# Shaping a minibinder to a flavin reductase

A tyrosine near the end of the target's chain offers a binder both an aromatic ring to lean on and a hydroxyl for hydrogen bonding. The target is a flavin reductase from a Rhodospirillaceae bacterium, possibly one domain of the protein, and its partner is a helical minibinder of 64 residues.

Target sequence: MSINPRAFRDAMGCFASAVTVISTTTADGQAVGVTVNSFNSVSLEPPLVLFCLRREASNFEHFLASGRFAVNILRRGQDAVSAGFASDGGNFFQTMDSDVSELGNPLIPNTLAMFDCEIEAVHEGGDHVILIGRVSELRHDPDGDPLLYYRGRYSSVGTE

Starting design: NSEEYRKAFLKEAKDFIEKAAKNAKDEEDRKEVKEMKRLYKLAKKGDKEAEKELMEMIMREMNI

The two are predicted to dock like this:
């Protein structure tokens, strides 16, 4: 029996996740990015993270060719940034005054956290690949709140 | 800059919806395209709830 994709997505939606934009450059130096909710930690020594990249993403080859990426963990209220980079092939970086990381990755302004990475490994994952990144620089806002994705809705943390 | 982000989002959403309509392969796809078109028209008129729903639909279509 195959699993229904809608049922799979609905069950996965119970796993609240932080929304991230993963950014890199084209060979011509153009800033590109893709919204994912598949970012996770992998290792402390060496410092490794991962995300899953859809093979049909328009920017798929740019990530592999550059061999690097930045993880931009989005902040509460950055819904439009999330949606803008979720649409395939958009050039949403033209709407913002972005910085550039030490490795040359474009950075989204005012995010909750950033990880600057070189690609360490790429693994098969069906209709996605798993990219392992080795972290060379990171930062975070200790006082900020994340943009969350839960059951197909944008959310954030509550105050307790 | 929030208005600049909104305008950029609506431009990208329009392109996304057009591609989705072109690539629709079954009735479920066509229903989703109709809903996105409805939300887009409302969002263009300043309906912030419709805008947020459209953002969420695009996120869902492009992610697991």
């Amino acid at each position: 029996m195959s699993i229904n994709p809608r049922a799979f997505r609905d069950a996965m939606g119970c796993f609240a996740s932080a929304v991230t934009v993963i950014s890199t450059t084209t060979a011509d130096g153009q800033a590109v990015g893709v919204t994912v909710n598949s970012f996770n930690s992998v290792s402390l020594e060496p410092p490794l993270v991962l995300f899953c990249l859809r093979r049909e993403a328009s920017n798929f080859e740019h990530f592999l060719a550059s061999g690097r990426f930045a993880v931009n963990i989005l902040r509460r209220g950055q819904d439009a940034v999330s949606a803008g980079f979720a649409s395939d092939g958009g050039n949403f970086f033209q709407t913002m005054d972005s910085d550039v990381s030490e490795l040359g990755n474009p950075l989204i302004p005012n995010t909750l956290a950033m990880f600057d990475c070189e690609i360490e490994a790429v693994h098969e994952g069906g209709d996605h690949v798993i990219l392992i990144g080795r972290v060379s620089e990171l930062r975070h806002d200790p006082d900020g709140d994340p943009l969350l994705y839960y059951r197909g809705r944008y959310s954030s943390v509550g105050t307790e | 800059n929030s208005e600049e982000y909104r305008k950029a989002f609506l431009k990208e959403a329009k392109d996304f919806i057009e591609k989705a309509a072109k690539n629709a392969k079954d009735e479920e796809d066509r229903k989703e395209v109709k809903e996105m078109k409805r939300l887009y028209k409302l969002a263009k008129k300043g309906d912030k709830e419709a805008e947020k729903e459209l953002m969420e639909m695009i996120m869902r279509e492009m992610n697991i």

All structures and binding effects here come from a model, with nothing measured at the bench. Each trial mutates the best design so far and is judged against it.

## The third helix beside target Arg153 and Tyr154

Trial 1: what do binder mutations Glu12→Asp and Glu56→Val do? Glu12 touches target Gly90. Glu56 packs against target Arg153 and Tyr154, forming a salt bridge with the arginine and a hydrogen bond to the tyrosine's backbone.

Result: The pair is predicted to weaken binding, and the model cannot place the binder reliably. Valine has no charge to offer the arginine, which may be the cause.

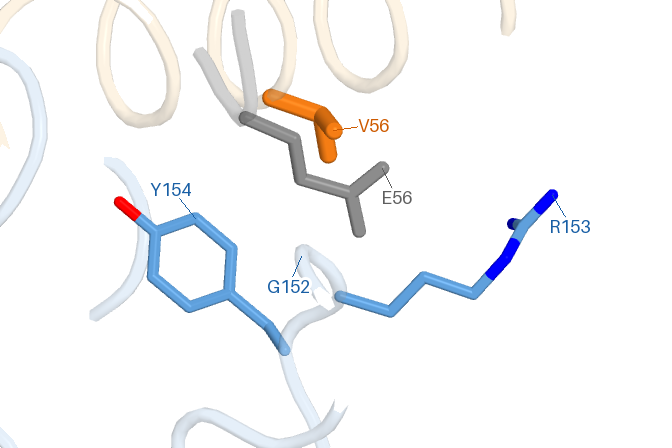
Glu56→Val beside target Arg153 and Tyr154, with old side chains gray, new ones orange and target residues blue. The close-ups each come from a single predicted structure, whose polar contacts are dashed; only those that persist from model to model count as bonds in the text.

Trial 2: how about Phe16→Met with Glu56→Leu? Binder Phe16 rests on target Ser87, while Glu56 pairs with target Arg153.

Result: Affinity is expected to fall, and the binder's position is uncertain. Leucine has roughly glutamate's bulk but lacks its polar chemistry.

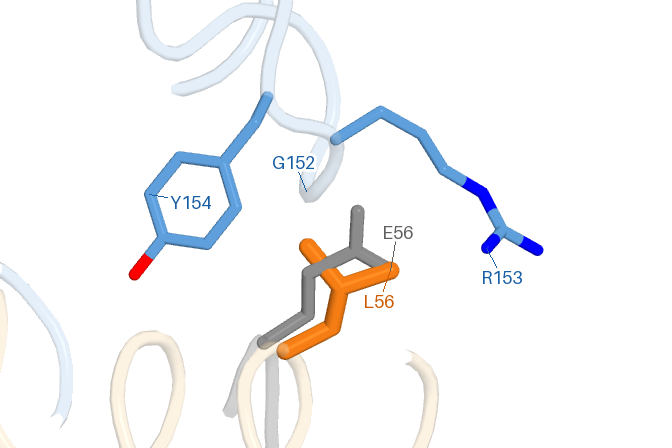
Glu56→Leu near target Gly152, Arg153 and Tyr154.

Trial 3: what follows from Glu56→Met and Ile64→Leu? These replace the bridging glutamate and the binder's last residue, which contacts target Phe8, Met12 and His128.

Result: By the model, this variant is less likely to bind, and no trustworthy arrangement emerges. Methionine's flexibility may be no substitute for charge.

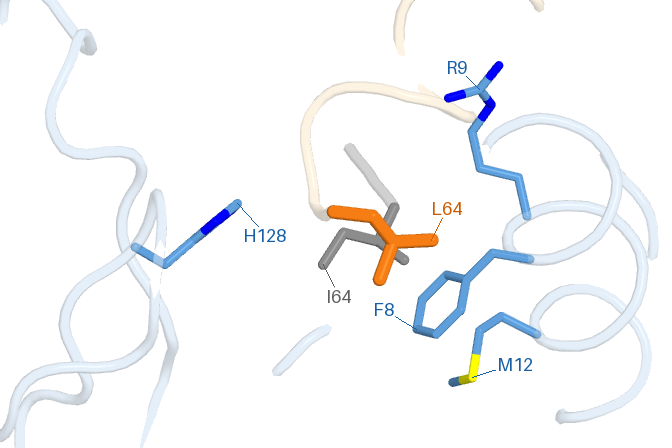
Ile64→Leu among target Phe8, Arg9, Met12 and His128.

Trial 4: what about Glu56→Phe and Arg60→His? Along from the Glu56 salt bridge, the backbone of binder Arg60 hydrogen-bonds to target Tyr149.

Result: Predicted binding weakens, with the docking left unresolved. A ring can stack on arginine, but nothing suggests that compensates here.

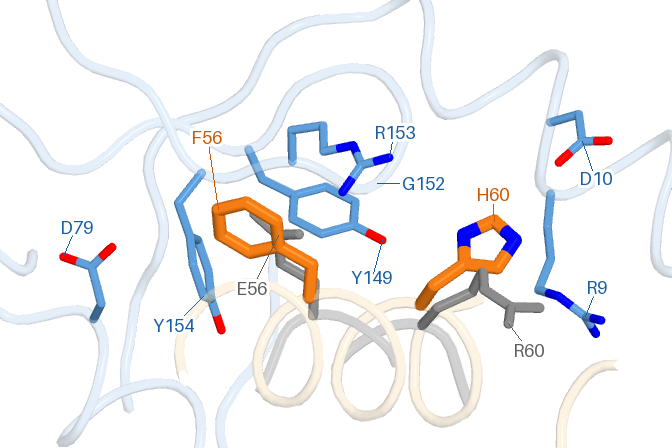
Glu56→Phe and Arg60→His with target Tyr149, Gly152, Arg153 and Tyr154.

Trial 5: how do Met55→Trp and Glu56→Tyr fare? Binder Met55 lies over target Asp79, Ala80 and Ala83, next to the bridging glutamate.

Result: The mutations are expected to reduce affinity, and the modelled complex is unreliable. Crowding and lost charge are both plausible causes.

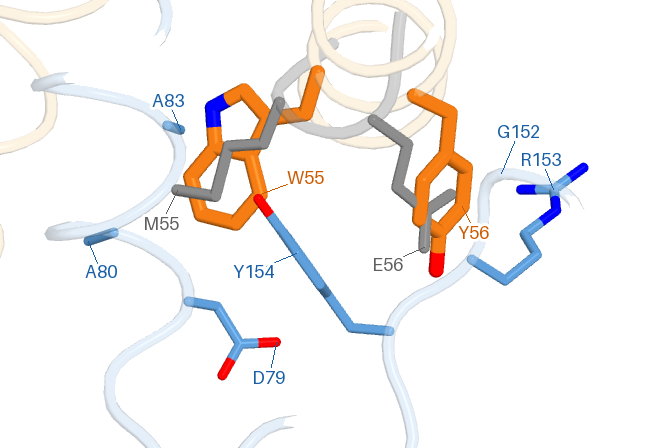
Met55→Trp and Glu56→Tyr facing target Asp79, Ala80, Ala83, Arg153 and Tyr154.

Trial 6: what happens with Phe9→Tyr and Glu56→His? Binder Phe9 contacts target Ala83, and Glu56 holds target Arg153.

Result: The model finds binding less likely and cannot settle on an orientation. Histidine is polar, but supplies no negative charge.

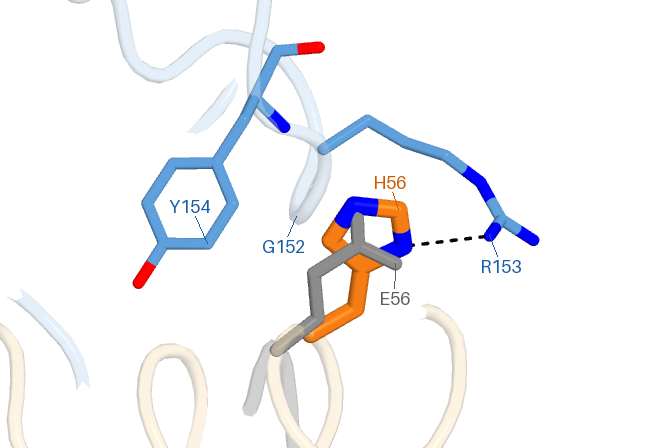
Glu56→His alongside target Arg153 and Tyr154.

Trial 7: and Met55→Arg with Glu56→Ile? These replace the binder's contacts with target Asp79, Ala80 and Ala83, and with Arg153 and Tyr154.

Result: Weaker binding is predicted, again without a dependable structure. Losing Glu56 is the common thread so far, though it has never changed alone. The starting design stays in place.

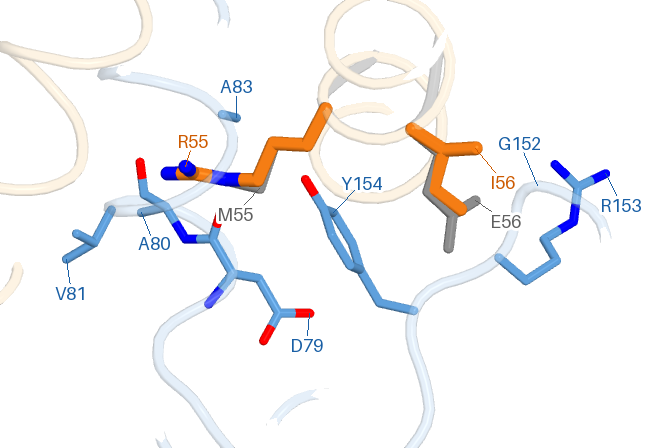
Met55→Arg and Glu56→Ile near target Asp79, Ala83 and Arg153, with the variant superimposed on the earlier design's pose.

## The central patch and its flanks

Trial 8: what comes of Glu28→Trp and Met59→Gln? Binder Glu28 forms a salt bridge with target Arg6. Met59 nestles among target Val19, Thr35, Asn37, Tyr149 and Tyr154.

Result: Predicted binding is about the same, so neither mutation is kept. Gln59 hydrogen-bonds to target Ser82 and Tyr154. Trp28 leans on Arg6, which loses its salt bridges to binder Glu28 and Glu32. Gains and losses may cancel.

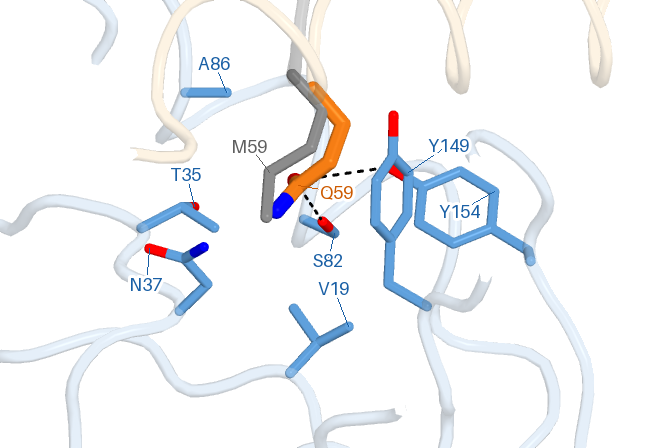
Met59→Gln amid target Asn37, Ser82, Tyr149 and Tyr154.

Trial 9: what does Ile58→Val do alone? Binder Ile58 sits against target Ala86 and Ser87.

Result: It is predicted to strengthen binding greatly, giving a new best design so far. Valine keeps the same partners, and binder Glu12 slips off target Gly90. The contacts do not explain the gain; perhaps one carbon fewer lets the helix seat more comfortably.

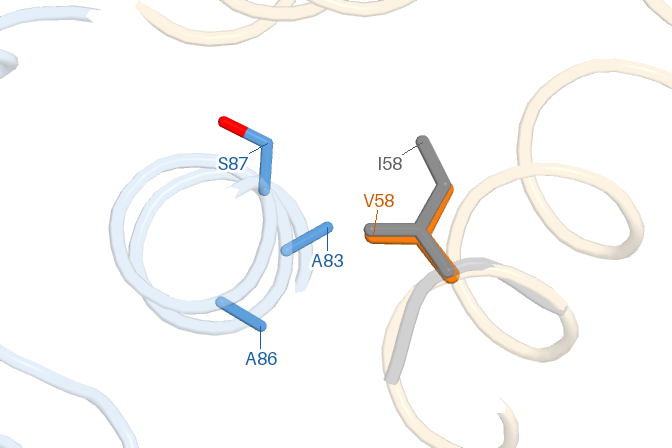
Ile58→Val against target Ala83, Ala86 and Ser87.

Trial 10: how about Val58→Trp and Ile64→Tyr? Binder Val58 touches target Ala86 and Ser87, and Ile64 touches target Phe8, Met12 and His128.

Result: A large drop in affinity is expected. Trp58 keeps only Ser87. Tyr64 leaves Phe8 and His128, packing on target Arg9 and Met12 and hydrogen-bonding to Asn37. Either ring may be too big for its site.

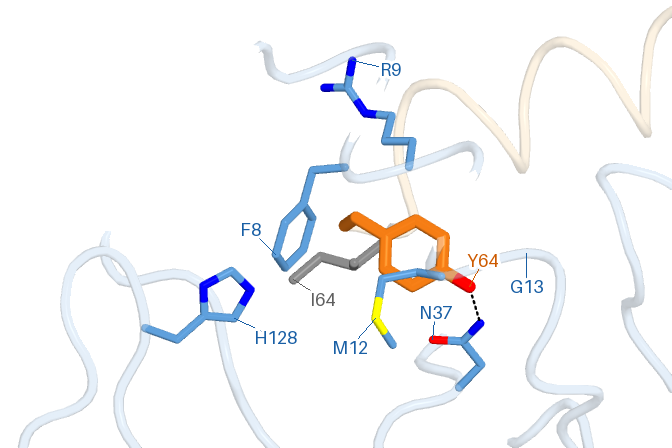
Ile64→Tyr with target Phe8, Arg9, Met12, Asn37 and His128.

Trial 11: what follows from binder mutations Arg6→Ile and Glu32→Leu? The binder's Arg6 only grazes target Ala80, while Glu32 forms a salt bridge with the target's own Arg6.

Result: The model rates binding more likely, and both mutations carry forward. Ile6 still just brushes Ala80, Leu32 has no lasting target contact, and binder Lys52 gains a hydrogen bond to the backbone of target Tyr154. The benefit may be indirect, and cannot be assigned to either mutation.

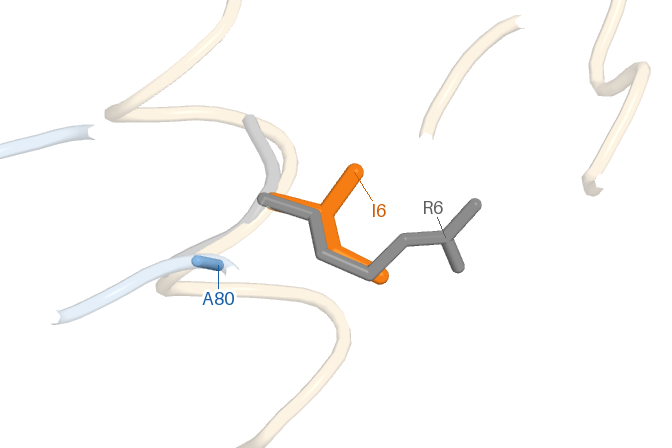
Binder Arg6→Ile near target Ala80.

Trial 12: what about Glu12→Trp with Met55→Tyr? Binder Glu12 now skims target Ser87, Gly89, Asn91 and Phe92, while Met55 covers target Asp79, Ala80 and Ala83.

Result: Predicted binding weakens sharply, leaving no credible placement. There may be too little room for one or both rings.

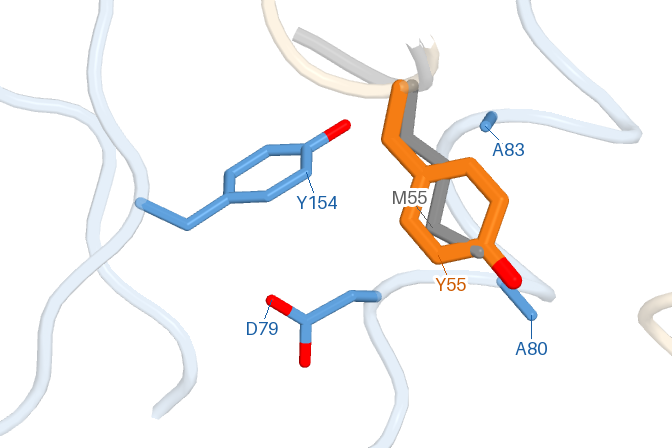
Met55→Tyr by target Asp79, Ala80, Ala83 and Tyr154.

## The end of the third helix

Trial 13: what do Val58→Ala and Arg60→Thr do? Binder Val58 meets target Ala86 and Ser87. Arg60 now lies against target Gly152 and hydrogen-bonds to its backbone.

Result: By the model, binding becomes far less likely. Ala58 scarcely reaches the target, and Thr60 hydrogen-bonds to target Tyr149 instead. The binder's Glu28 salt bridge, Lys52 hydrogen bond and Phe16 packing disappear, suggesting a wider loosening.

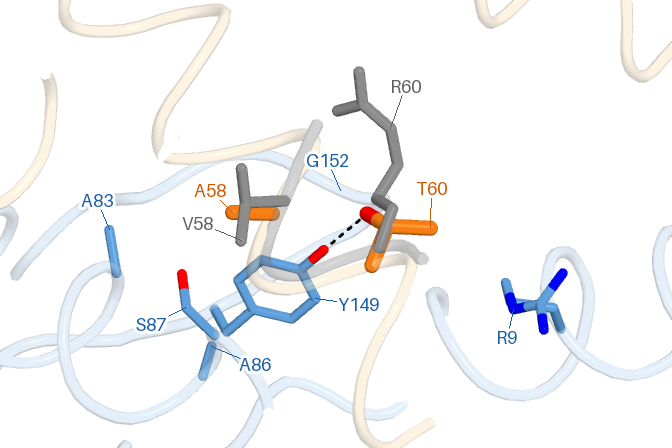
Arg60→Thr and Val58→Ala with target Ala86, Ser87, Tyr149 and Gly152.

Trial 14: and Val58→Ala with Glu61→Gly? Binder Val58 rests on target Ala86 and Ser87, while Glu61 lightly touches target Arg9.

Result: This pairing is expected to reduce affinity. Ala58 again makes only faint contact, and Gly61 makes no steady one. Alanine is probably too small here, although glycine may also fray the helix.

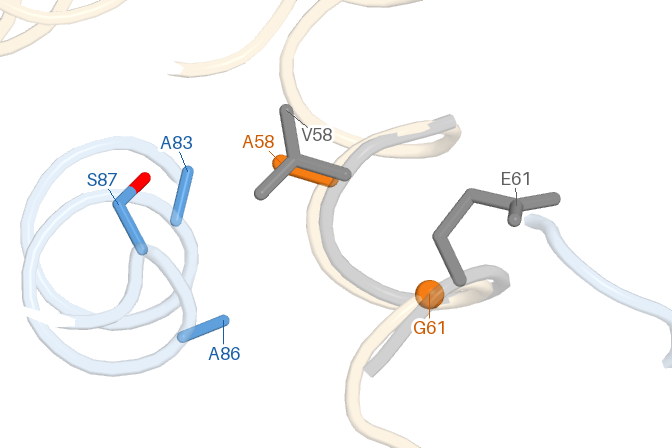
Val58→Ala and Glu61→Gly, shown with target Ala83, Ala86 and Ser87.

Trial 15: how do Met59→His and Arg60→Tyr fare? Binder Met59 contacts target Thr35, Asn37, Tyr149 and Tyr154, and Arg60 engages target Gly152.

Result: Together they are predicted to strengthen binding, and both join the best design so far. His59 packs against target Val19 and both tyrosines, hydrogen-bonding to Asn37, Ser82 and Tyr154. Tyr60 lies along target Arg9 and hydrogen-bonds to Asp10 and the Arg6 backbone. Binder Glu61 gains a salt bridge to target Arg6. Rings with polar groups seem to suit this mixed surface, though their separate contributions are unknown.

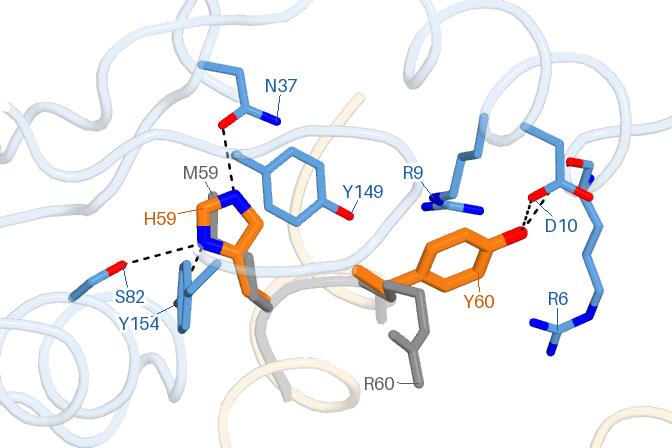
Met59→His and Arg60→Tyr among target Arg6, Arg9, Asp10, Asn37, Ser82 and Tyr154.

## Around target Arg6 and the binder's tail

Trial 16: what does Leu32→Asp do? Binder Leu32 makes only glancing contact with target Arg6.

Result: Expected affinity hardly moves, and leucine stays. Asp32 forms a salt bridge with that arginine, but binder Tyr60 and Glu61 lose their bonds to it, apparently an even trade.

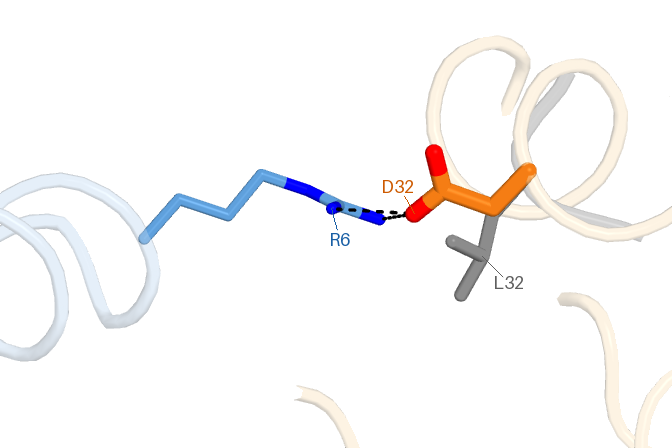
Leu32→Asp beside target Arg6.

Trial 17: what about Ile64→Gln? Binder Ile64 now packs against target Phe8, Arg9 and His128.

Result: The mutation is predicted to weaken binding. Gln64 retains only His128, and binder Tyr60 loses hydrogen bonds to target Arg6 and Arg9. A polar amide probably suits the Phe8 ring less well than a hydrocarbon does.

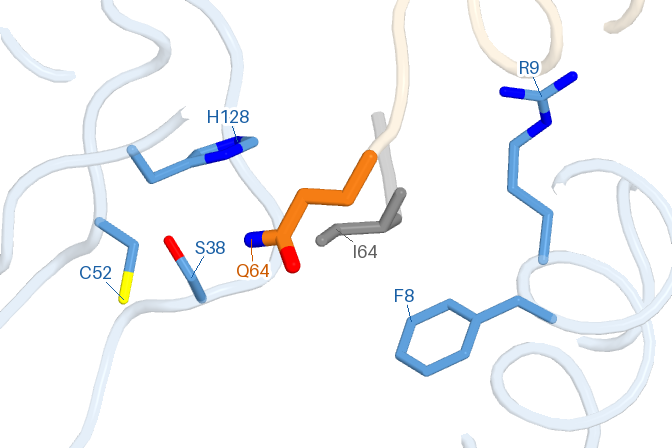
Ile64→Gln near target Phe8, Arg9 and His128.

Trial 18: what happens with Met62→Phe? Binder Met62 lies on target Ala86 and Asp88.

Result: The model makes this variant much less likely to bind. Phe62 adds contact with target Ser87, but binder Phe16 loses that residue and Val58 loses Ala86. The rigid ring seems to displace its neighbors.

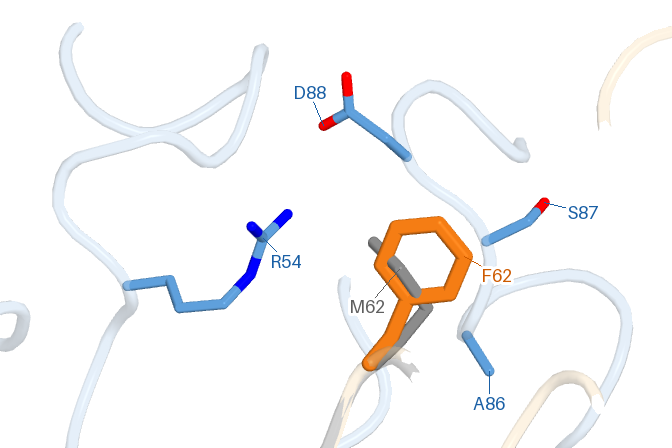
Met62→Phe with target Arg54, Ala86, Ser87 and Asp88.

Trial 19: how about Glu12→Asp and Ile64→Val? Binder Glu12 skims the target around Ser87 and Phe92, and Ile64 contacts target Phe8, Arg9 and His128.

Result: Predicted binding is essentially unchanged, and the pair is not adopted. Asp12 stays peripheral, while Val64 keeps only Phe8, perhaps the contact that matters most. Tolerance of Asp12 here also points toward Glu56→Val as the problem in trial 1.

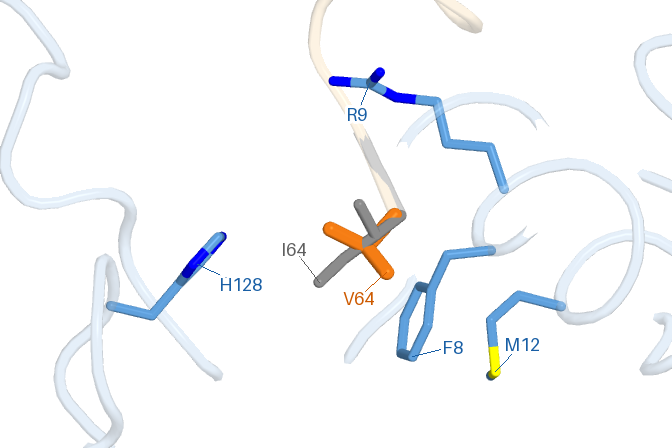
Ile64→Val among target Phe8, Arg9, Met12 and His128.

## The whole interface

The best design overall comes from trial 15 and carries Arg6→Ile, Glu32→Leu, Ile58→Val, Met59→His and Arg60→Tyr. It is predicted to bind far more strongly than the starting design, with a confidently modelled interface.

Final design: NSEEYIKAFLKEAKDFIEKAAKNAKDEEDRKLVKEMKRLYKLAKKGDKEAEKELMEMVHYEMNI

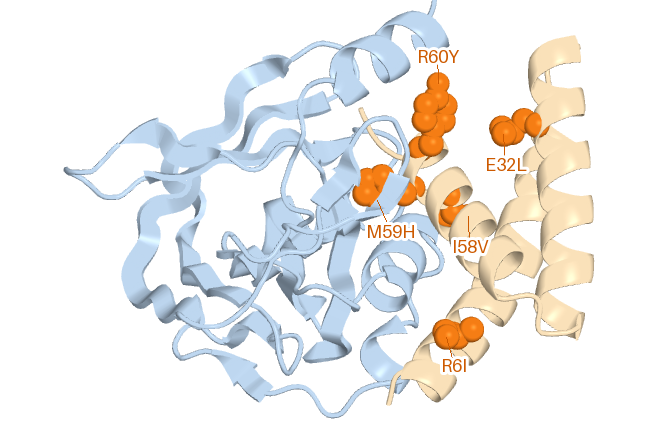
The final complex, with the target pale blue, the binder pale orange and side chains that differ from the start as orange spheres.

The predictions favor a binder anchored by its third helix and tail. They favor glutamate at binder position 56, facing target Arg153, and a small branched side chain at 58, with valine the best tried against target Ala86 and Ser87. His59 and Tyr60 are favored as a pair, combining packing with hydrogen bonds around target Tyr154 and Arg9. Flexible methionines suit binder positions 55 and 62, and isoleucine or valine at 64 keeps contact with target Phe8. On the first helix, Tyr5 and Ala8 cover target Phe92 and Thr95, though neither was varied.

The model argues against an aromatic ring at binder position 62 and a polar amide at 64. Less certainly, since these came in pairs, it disfavors replacing Glu56, adding large rings at 55, 58 or 64, and shrinking 58 to alanine. An added contact brings no predicted gain in these trials when it costs neighboring residues theirs, as with Asp32 and Phe62.